# Editing a nanobody against a Fis family transcriptional regulator

Target, a Fis family transcriptional regulator: MCGVGFAHDAFSTIDTMARTIPFARTAAAARARRNKTLLLPMPRTEADRICLQVHIALDAMRRGTGTASAAQTLCQAMILTGLLAEAGYGEATFEQMRNAEDVISAAFDRGQDSGVWSLDEQGFQQFAVIVSTYDRQLHRAPLAAVADASDRLERFRGGESFEQVARKRA

Starting nanobody, numbered sequentially along the chain: EVQLVESGGGLVQAGESLRLSCAASGSISFSSIMGWYRQPPGKQREGVAAIVGRRTTFYAESVKGRFAISKANAKNTVYLQMNSLRPEDTAVYYCKVDTPAGDYWGQGTQVTVSS

Folding the sequences together gives this model.
């Protein structure tokens, strides 16, 4: 399903994943962890940059010009939205999360079966709810919360040695 | 609070299959990340497969197409179906649950694949 294609890229391209998942590794994130700004949101320019990547991926999927990479970007955003909502930042209902999961899973099935990576209009509308929530979370949630959610996802997605992941404490 | 019990390990020949189970007790949320790690003899522990939500899955490149992670509808048990096993799959396999309250690990189950 969704995770099969996603897992292929996530685990097989650890170096590429590390280079493309920025906010836990950005200079801004590092400074915030050392300063009293851990309770403040990430810098607006960083949130805007991450959100732009997600919106571009969503738009490509809507237009039928999506890729496996675009679908992976959306899947990652969905997971982070759920992790942040569970931590108390932003609102995502169980139904919204379930709908988004079904939408992206179907998109992966189509992409893997046919090579066409797309969302129909209903799927776009349902997933856009999650993207909007994620956008608000990135702009409003404390930097520490976003970094923690990202680190939790990275530990599973990266397939990294336990020693490397275990030594990093948030 | 979360306790994990793995089962299903054992000794098998190359080409055979095994199914690992991990039963979780305690509070597991929809967004919790559950997964399997393994530690080969003399090597560091490495990620094998993970599942979040109902069916969003990740796999290590070395196991793609051979292993499948799944979660029971009850939400408290995760499975790892391991097909076409190879001697290099020999390891202690650990179940992990990642929650906002912390990481929880099982005790591990030995999988040994002989040629």
């Amino acid at each position: 399903m969704c995770g099969v294609g996603f897992a292929h890229d996530a685990f097989s391209t650890i170096d590429t994943m590390a280079r493309t998942i920025p906010f836990a590794r950005t200079a801004a994130a590092a400074r915030a962890r050392r300063n009293k700004t851990l309770l403040l949101p990430m810098p607006r320019t960083e949130a805007d940059r991450i959100c732009l990547q997600v919106h571009i991926a969503l738009d490509a999927m809507r237009r039928g010009t999506g890729t496996a990479s675009a679908a992976q970007t959306l899947c990652q955003a969905m997971i982070l939205t759920g992790l942040l909502a569970e931590a108390g930042y932003g609102e995502a209902t169980f139904e919204q999360m379930r709908n988004a999961e079904d939408v992206i899973s179907a998109a992966f099935d189509r992409g893997q079966d046919s090579g066409v990576w797309s969302l129909d209009e209903q799927g776009f509308q349902q997933f856009a709810v999650i993207v909007s929530t994620y956008d608000r979370q990135l702009h409003r949630a404390p930097l520490a919360a976003v970094a923690d959610a990202s680190d939790r996802l990275e530990r599973f997605r990266g397939g990294e040695s336990f020693e490397q992941v275990a030594r990093k404490r948030a | 609070e979360v306790q994990l019990v793995e089962s299903g390990g054992g000794l098998v020949q190359a080409g055979e299959s095994l199914r690992l189970s991990c039963a979780a007790s305690g509070s597991i949320s929809f967004s919790s990340i559950m997964g399997w790690y393994r530690q080969p003899p003399g090597k560091q522990r490495e990620g094998v497969a993970a599942i979040v939500g109902r069916r969003t899955t990740f796999y290590a490149e070395s196991v793609k197409g051979r292993f499948a992670i799944s979660k029971a509808n009850a939400k408290n048990t995760v499975y790892l179906q391991m097909n076409s096993l190879r001697p290099e799959d020999t390891a202690v396999y650990y179940c992990k649950v990642d929650t906002p309250a912390g990481d929880y690990w099982g005790q591990g189950t030995q999988v040994t694949v002989s040629s």

All structures and outcomes here are computed predictions and may differ from real binding.

## Trial 1: Ser32Asn+Arg54Ser

Problem: After Ser32Asn+Arg54Ser, in CDR1 and CDR2, is the nanobody predicted to attach better?

Solution: No, about as before, so the starting design remains the parent. Ser32 only grazes target Glu86, whereas the longer Asn hydrogen-bonds to it. Ser54 hydrogen-bonds to target Glu101 but gives up arginine's packing against Arg98 and salt bridges to Glu101 and Asp102. Gain and loss may cancel.

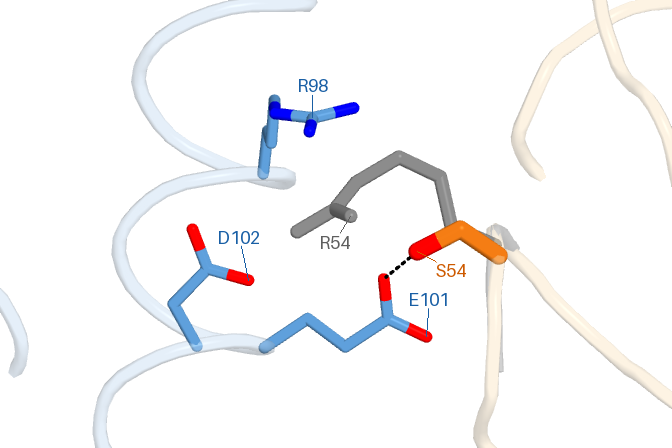
Arg54Ser beside target Arg98, Glu101 and Asp102, with the old side chain gray, the new one orange and target residues blue. Here and below, any dashes link polar atoms that lie close in one sampled model; the description keeps to bonds found in a majority of the models.

## Trial 2: Pro100Ala

Problem: For predicted binding, is Pro100Ala in CDR3 an upgrade or a downgrade?

Solution: An upgrade, and it becomes the parent. Proline rests against target Glu86 and Arg152. Alanine packs against Glu86 and Ala87 and forms a backbone hydrogen bond to Glu86, while the pose shifts and binder Ser29 loses its bond to that glutamate. Proline lacks a backbone NH, so supplying one plausibly helps.

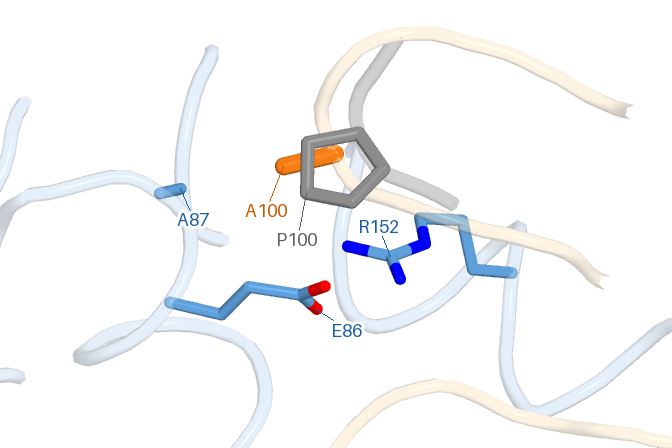
Pro100Ala with target Glu86, Ala87 and Arg152.

## Trial 3: Ile33Trp

Problem: Assume Ile33Trp is introduced in CDR1. Is binding predicted to drop?

Solution: Yes, it is predicted to drop, and the parent stays. Ile33 sits on a hydrophobic patch formed by target Leu83 and Phe156. Tryptophan keeps Phe156 but trades Leu83 for Ile79 and Leu153. The binder shifts, gaining some contacts while Ser32 loses its hydrogen bond to target Glu86 and Ala100 its packing there. The large ring may fit only by displacing its neighbors.

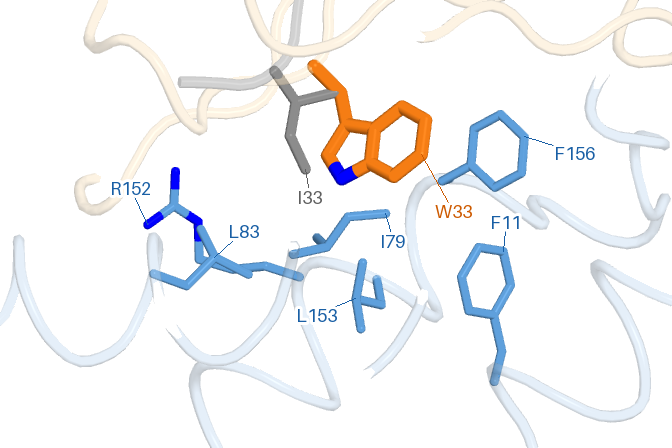
Ile33Trp among target Ile79, Leu83, Leu153 and Phe156.

## Trial 4: Thr57Trp

Problem: Put plainly, is Thr57Trp in CDR2 expected to help or harm binding?

Solution: Neither, really, so it is not kept. Thr57 makes backbone-to-backbone hydrogen bonds with Cys2 and Val4 in the target's N-terminal loop. Tryptophan instead lies against Met1, Cys2 and Gly3. The pose moves, and binder Asp103 loses its salt bridge to target Arg155. The new packing seems only to offset the losses.

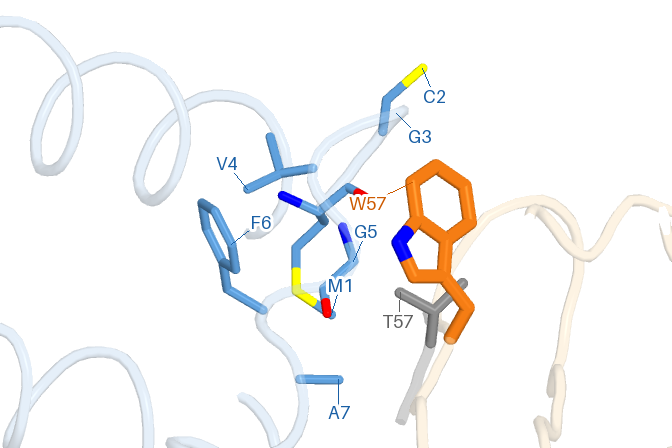
Thr57Trp alongside target Met1, Cys2, Gly3 and Val4.

## Trial 5: Ser29Tyr+Ile33Phe

Problem: Does Ser29Tyr+Ile33Phe, both in CDR1, compromise predicted binding relative to the parent?

Solution: Yes, it does, and the pair is dropped. Tyr29 extends serine's contact with target Glu86 to Ala85. Phe33 keeps target Leu83 and Phe156 and adds Arg152 and Leu153, but the pose shifts and binder Asp103 parts from target Arg155. Excess bulk at 33 would agree with the tryptophan result, though Tyr29 could also be responsible.

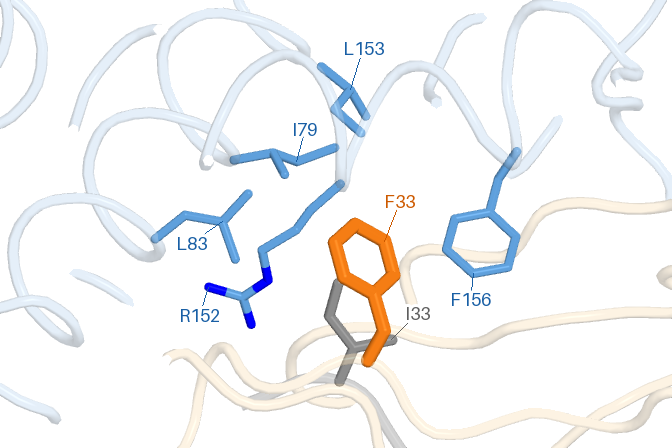
Ile33Phe with target Leu83, Arg152, Leu153 and Phe156.

## Trial 6: Ser29Thr+Thr56Asn

Problem: Would Ser29Thr+Thr56Asn, in CDR1 and CDR2, help or hurt the modelled interaction?

Solution: Help, and both edits enter the parent. Thr29 keeps serine's packing against target Glu86 and adds a hydrogen bond to it. Asn56, like threonine, touches target Cys2 and Ile79 and hydrogen-bonds to Glu101, though the backbone bond to Glu101 goes. In the shifted pose, binder Phe30 and Arg54 gain contacts with target Arg98. Modest polar side chains suit these glutamates, but neither edit can be credited alone.

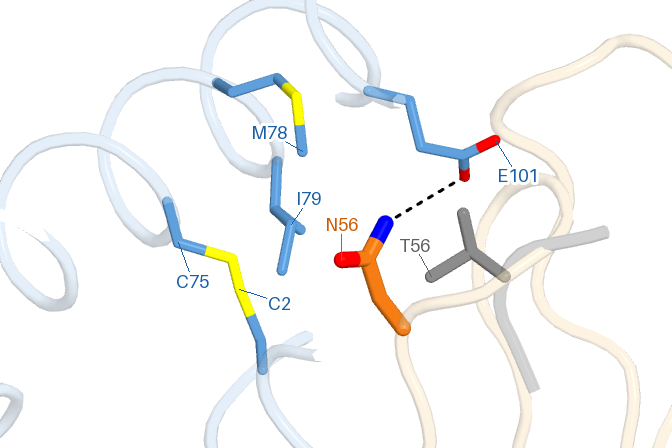
Thr56Asn near target Cys2, Ile79 and Glu101.

## Trial 7: Val52Tyr

Problem: With Val52Tyr in CDR2, is the nanobody expected to attach better than before?

Solution: Yes, it attaches better in the prediction, and Tyr52 is carried forward. Valine scarcely reaches target Ile79 and Glu101, whereas tyrosine packs against Ile79, Leu83 and Phe156. The ring probably fills spare room over this hydrophobic patch, outweighing lost contacts such as that of binder Asn56 with target Ile79.

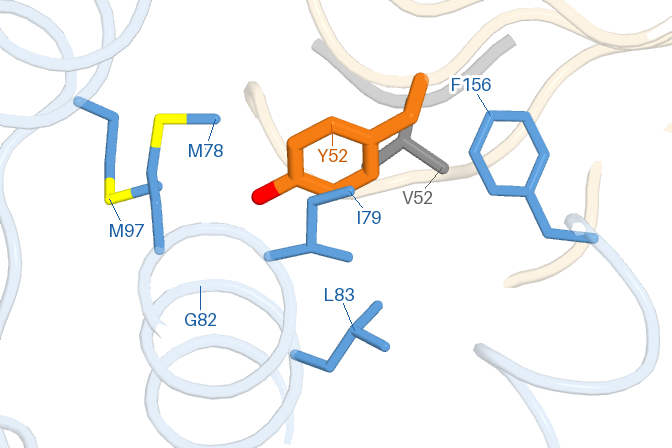
Val52Tyr facing target Ile79, Leu83 and Phe156.

## Trial 8: Asp98Thr

Problem: Is the CDR3 variant Asp98Thr a predicted upgrade or downgrade for binding?

Solution: A large downgrade, so the parent stands. Asp98 forms salt bridges with target Arg152 and Arg155, plus a backbone hydrogen bond to Arg152. Threonine retains only the backbone bond, and the pose shifts. A neutral hydroxyl is evidently a poor substitute for a carboxylate beside these positive charges.

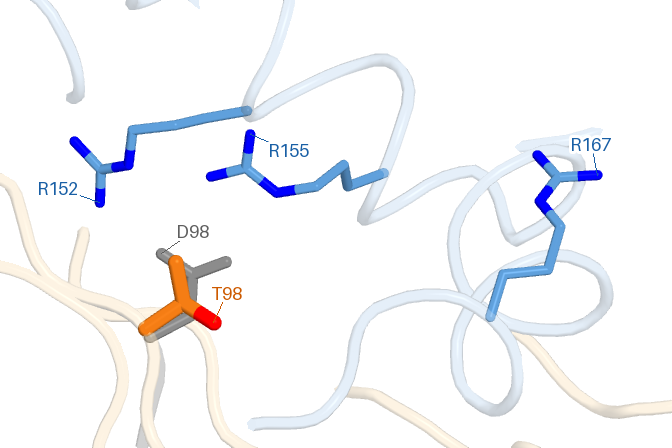
Asp98Thr with target Arg152 and Arg155.

## Trial 9: Phe30Tyr

Problem: Suppose CDR1 receives Phe30Tyr. Is binding predicted to drop?

Solution: No, it is predicted to rise, giving a new parent. Both rings pack against target Phe94, Met97, Arg98 and Glu101, but tyrosine also hydrogen-bonds to Glu101. Binder Arg55 gains a salt bridge to target Asp109, while binder Ser31 loses some contacts. The likely benefit is a hydroxyl that finds a partner without costing the ring its packing.

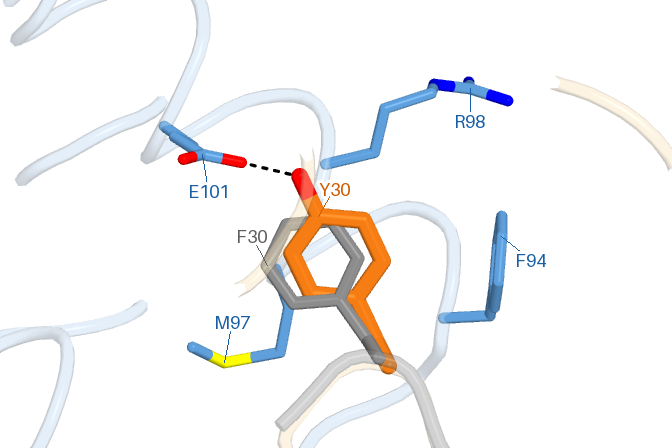
Phe30Tyr against target Phe94, Met97, Arg98 and Glu101.

## Trial 10: Ile33Pro+Thr99Ile

Problem: Does Ile33Pro+Thr99Ile, in CDR1 and CDR3, help or harm predicted binding?

Solution: It harms it, and neither edit is kept. Pro33 touches target Leu83 and Phe156 as isoleucine does, and Ile99, like threonine, only brushes target Glu86 and Arg152. The contacts do not explain the decline. Proline may constrain the backbone unfavorably, but the edits are not separated.

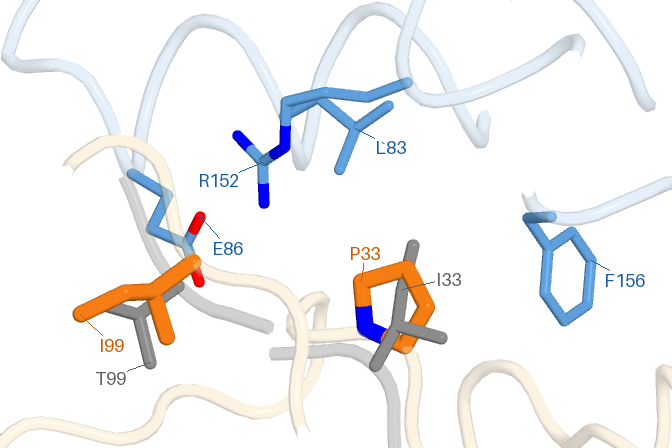
Ile33Pro+Thr99Ile with target Leu83, Glu86, Arg152 and Phe156.

## Trial 11: Tyr59Leu

Problem: Is Tyr59Leu in CDR2 expected to compromise binding relative to the parent?

Solution: No, it roughly matches the parent, which stays. Tyrosine has no consistent contact with the target, and leucine only skims target His8. This position probably lies too far out to matter much.

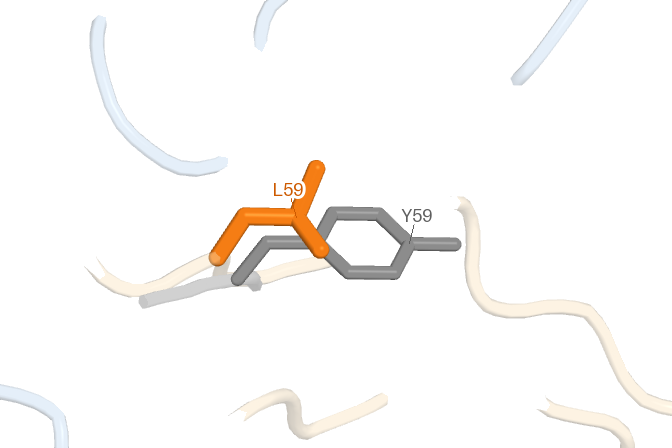
Tyr59Leu, with no target residue near enough to be drawn.

## Trial 12: Tyr30Ser+Asp98Ile

Problem: Would Tyr30Ser+Asp98Ile, in CDR1 and CDR3, help or hurt the predicted interaction?

Solution: Hurt, and by a lot, so the pair is discarded. Ser30 keeps none of tyrosine's contacts with target Phe94, Met97, Arg98 and Glu101. Ile98 packs against target Arg152 and Phe156 but loses aspartate's salt bridges and backbone bond. The pose shifts, and new contacts elsewhere apparently cannot replace the aromatic packing and charge pairing.

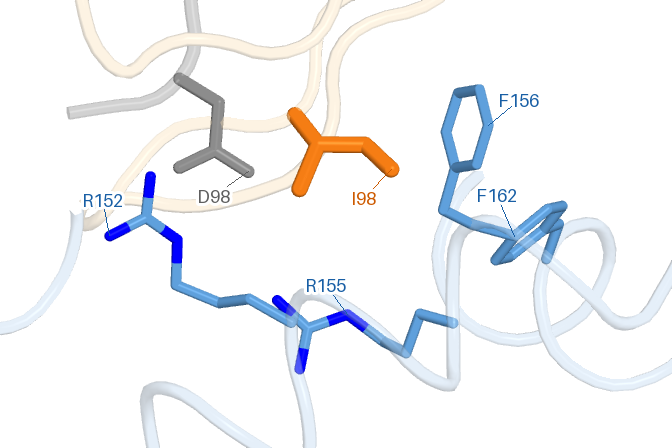
Asp98Ile, from the paired variant, with target Arg152, Arg155 and Phe156.

## Trial 13: Asp98Ile

Problem: After Asp98Ile alone, is the nanobody predicted to attach better than the parent?

Solution: No, less well, and Asp98 stays. Isoleucine leans on target Arg152 but cannot pair with its charge or that of Arg155. Binder Asp103 picks up a salt bridge to Arg155 in the shifted pose, perhaps softening the loss. The decline is smaller than in trial 12, suggesting that Tyr30Ser adds damage of its own there.

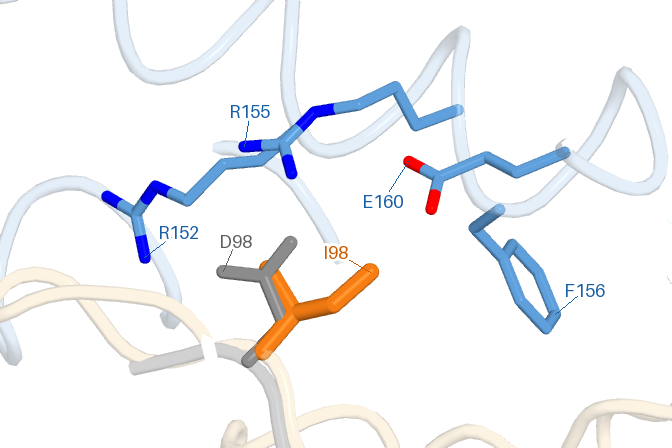
Asp98Ile with target Arg152, Arg155 and Phe156.

## Trial 14: Ser32Lys

Problem: For modelled binding, is Ser32Lys in CDR1 an upgrade or a downgrade?

Solution: A downgrade, leaving the parent unchanged. Lysine replaces serine's hydrogen bond to target Glu86 with a salt bridge. However, binder Thr29 loses its hydrogen bond and packing with Glu86, and binder Arg54 its packing with target Arg98. Despite its complementary charge, the long side chain may disturb the residues sharing this glutamate.

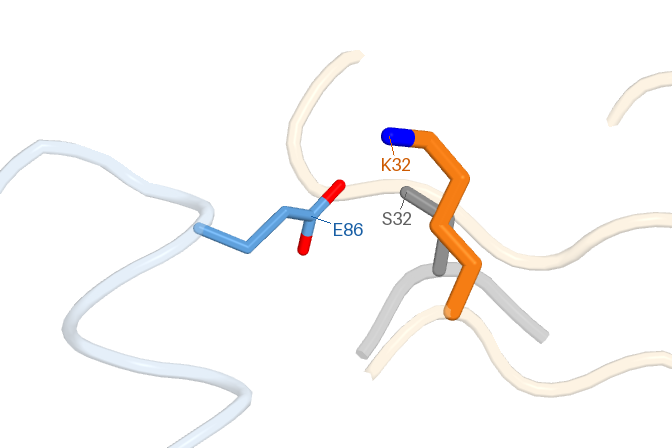
Ser32Lys beside target Glu86.

## Trial 15: Asn56Trp

Problem: Assume Asn56Trp is made in CDR2. Is binding predicted to drop?

Solution: Yes, a drop is predicted, so Asn56 remains. In this parent, asparagine bonds to target Glu101 through both side chain and backbone. Tryptophan keeps a hydrogen bond and packs against target Cys75, Glu101, Phe108 and Phe156, but loses the backbone bond. Threonine and asparagine are both accommodated here, so the ring may simply be too large.

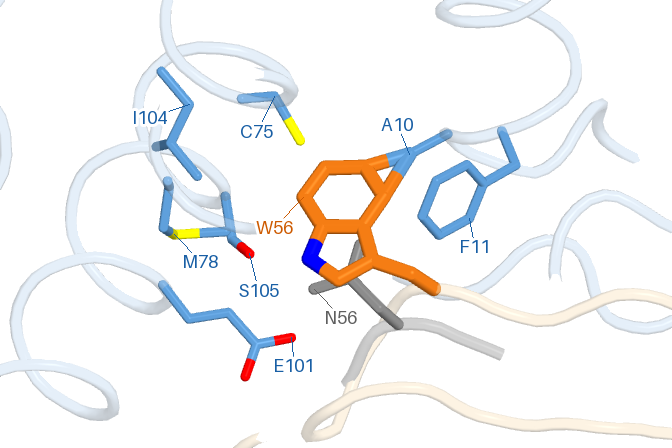
Asn56Trp among target Cys75, Met78, Glu101 and Ser105.

## Trial 16: Ala100Tyr

Problem: In plain terms, is Ala100Tyr in CDR3 predicted to help or harm binding?

Solution: It is predicted to harm it, and Ala100 stays. Tyrosine keeps alanine's backbone hydrogen bond to target Glu86 and its packing against Glu86 and Ala87, while binder Ser31 regains contacts with target Gly82 and Leu83. The contacts leave the decline unexplained, although the ring finds no new partner for its extra bulk.

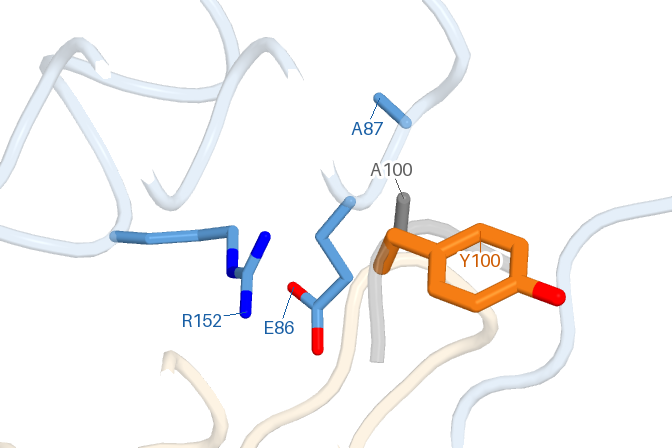
Ala100Tyr with target Glu86, Ala87 and Arg152.

## The best design and what the target wants

The best design carries Ser29Thr+Phe30Tyr+Val52Tyr+Thr56Asn+Pro100Ala. It is predicted to bind far better than the start, with a confidently modelled interface.

Its sequence: EVQLVESGGGLVQAGESLRLSCAASGSITYSSIMGWYRQPPGKQREGVAAIYGRRNTFYAESVKGRFAISKANAKNTVYLQMNSLRPEDTAVYYCKVDTAAGDYWGQGTQVTVSS

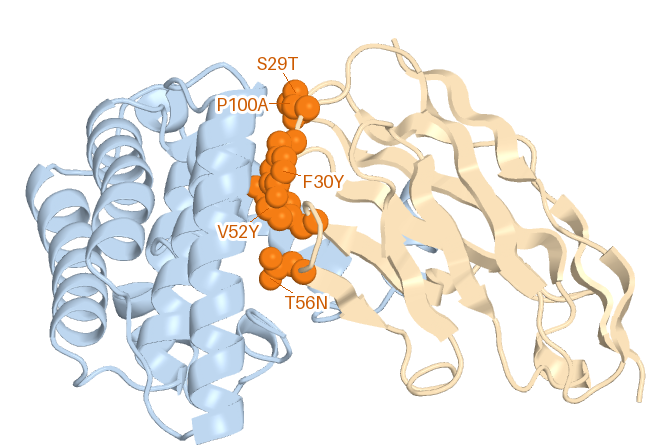
The whole final complex, with the target pale blue, the binder pale orange and the side chains that differ from the start as orange spheres.

The predictions favor nonpolar packing on the target's helices, flanked by matched polar groups. Binder position 30 suits tyrosine, whose ring covers target Phe94 and Met97 while its hydroxyl can reach Glu101. Binder Tyr52 and Ile33 cover the target's Ile79, Leu83 and Phe156 patch, and binder Asp98 supplies the negative charge that target Arg152 and Arg155 appear to need.

Around target Glu86, the predictions favor small hydrogen-bonding residues: binder Thr29, Ser32 and the backbone of Ala100. Binder Asn56 bonds to target Glu101, while binder Arg54 and Arg55 pair with target Asp102 and Asp109, although losing Arg54 is tolerated alongside Ser32Asn. The edits tried at binder positions 57 and 59 make little difference.

The predictions argue against removing the binder's charge at 98 or ring at 30, replacing Ile33, putting lysine at 32, or adding large aromatics at 56 or 100. Touching more of the target is not enough, and added bulk seems to pay only where there is room for it, as at 52.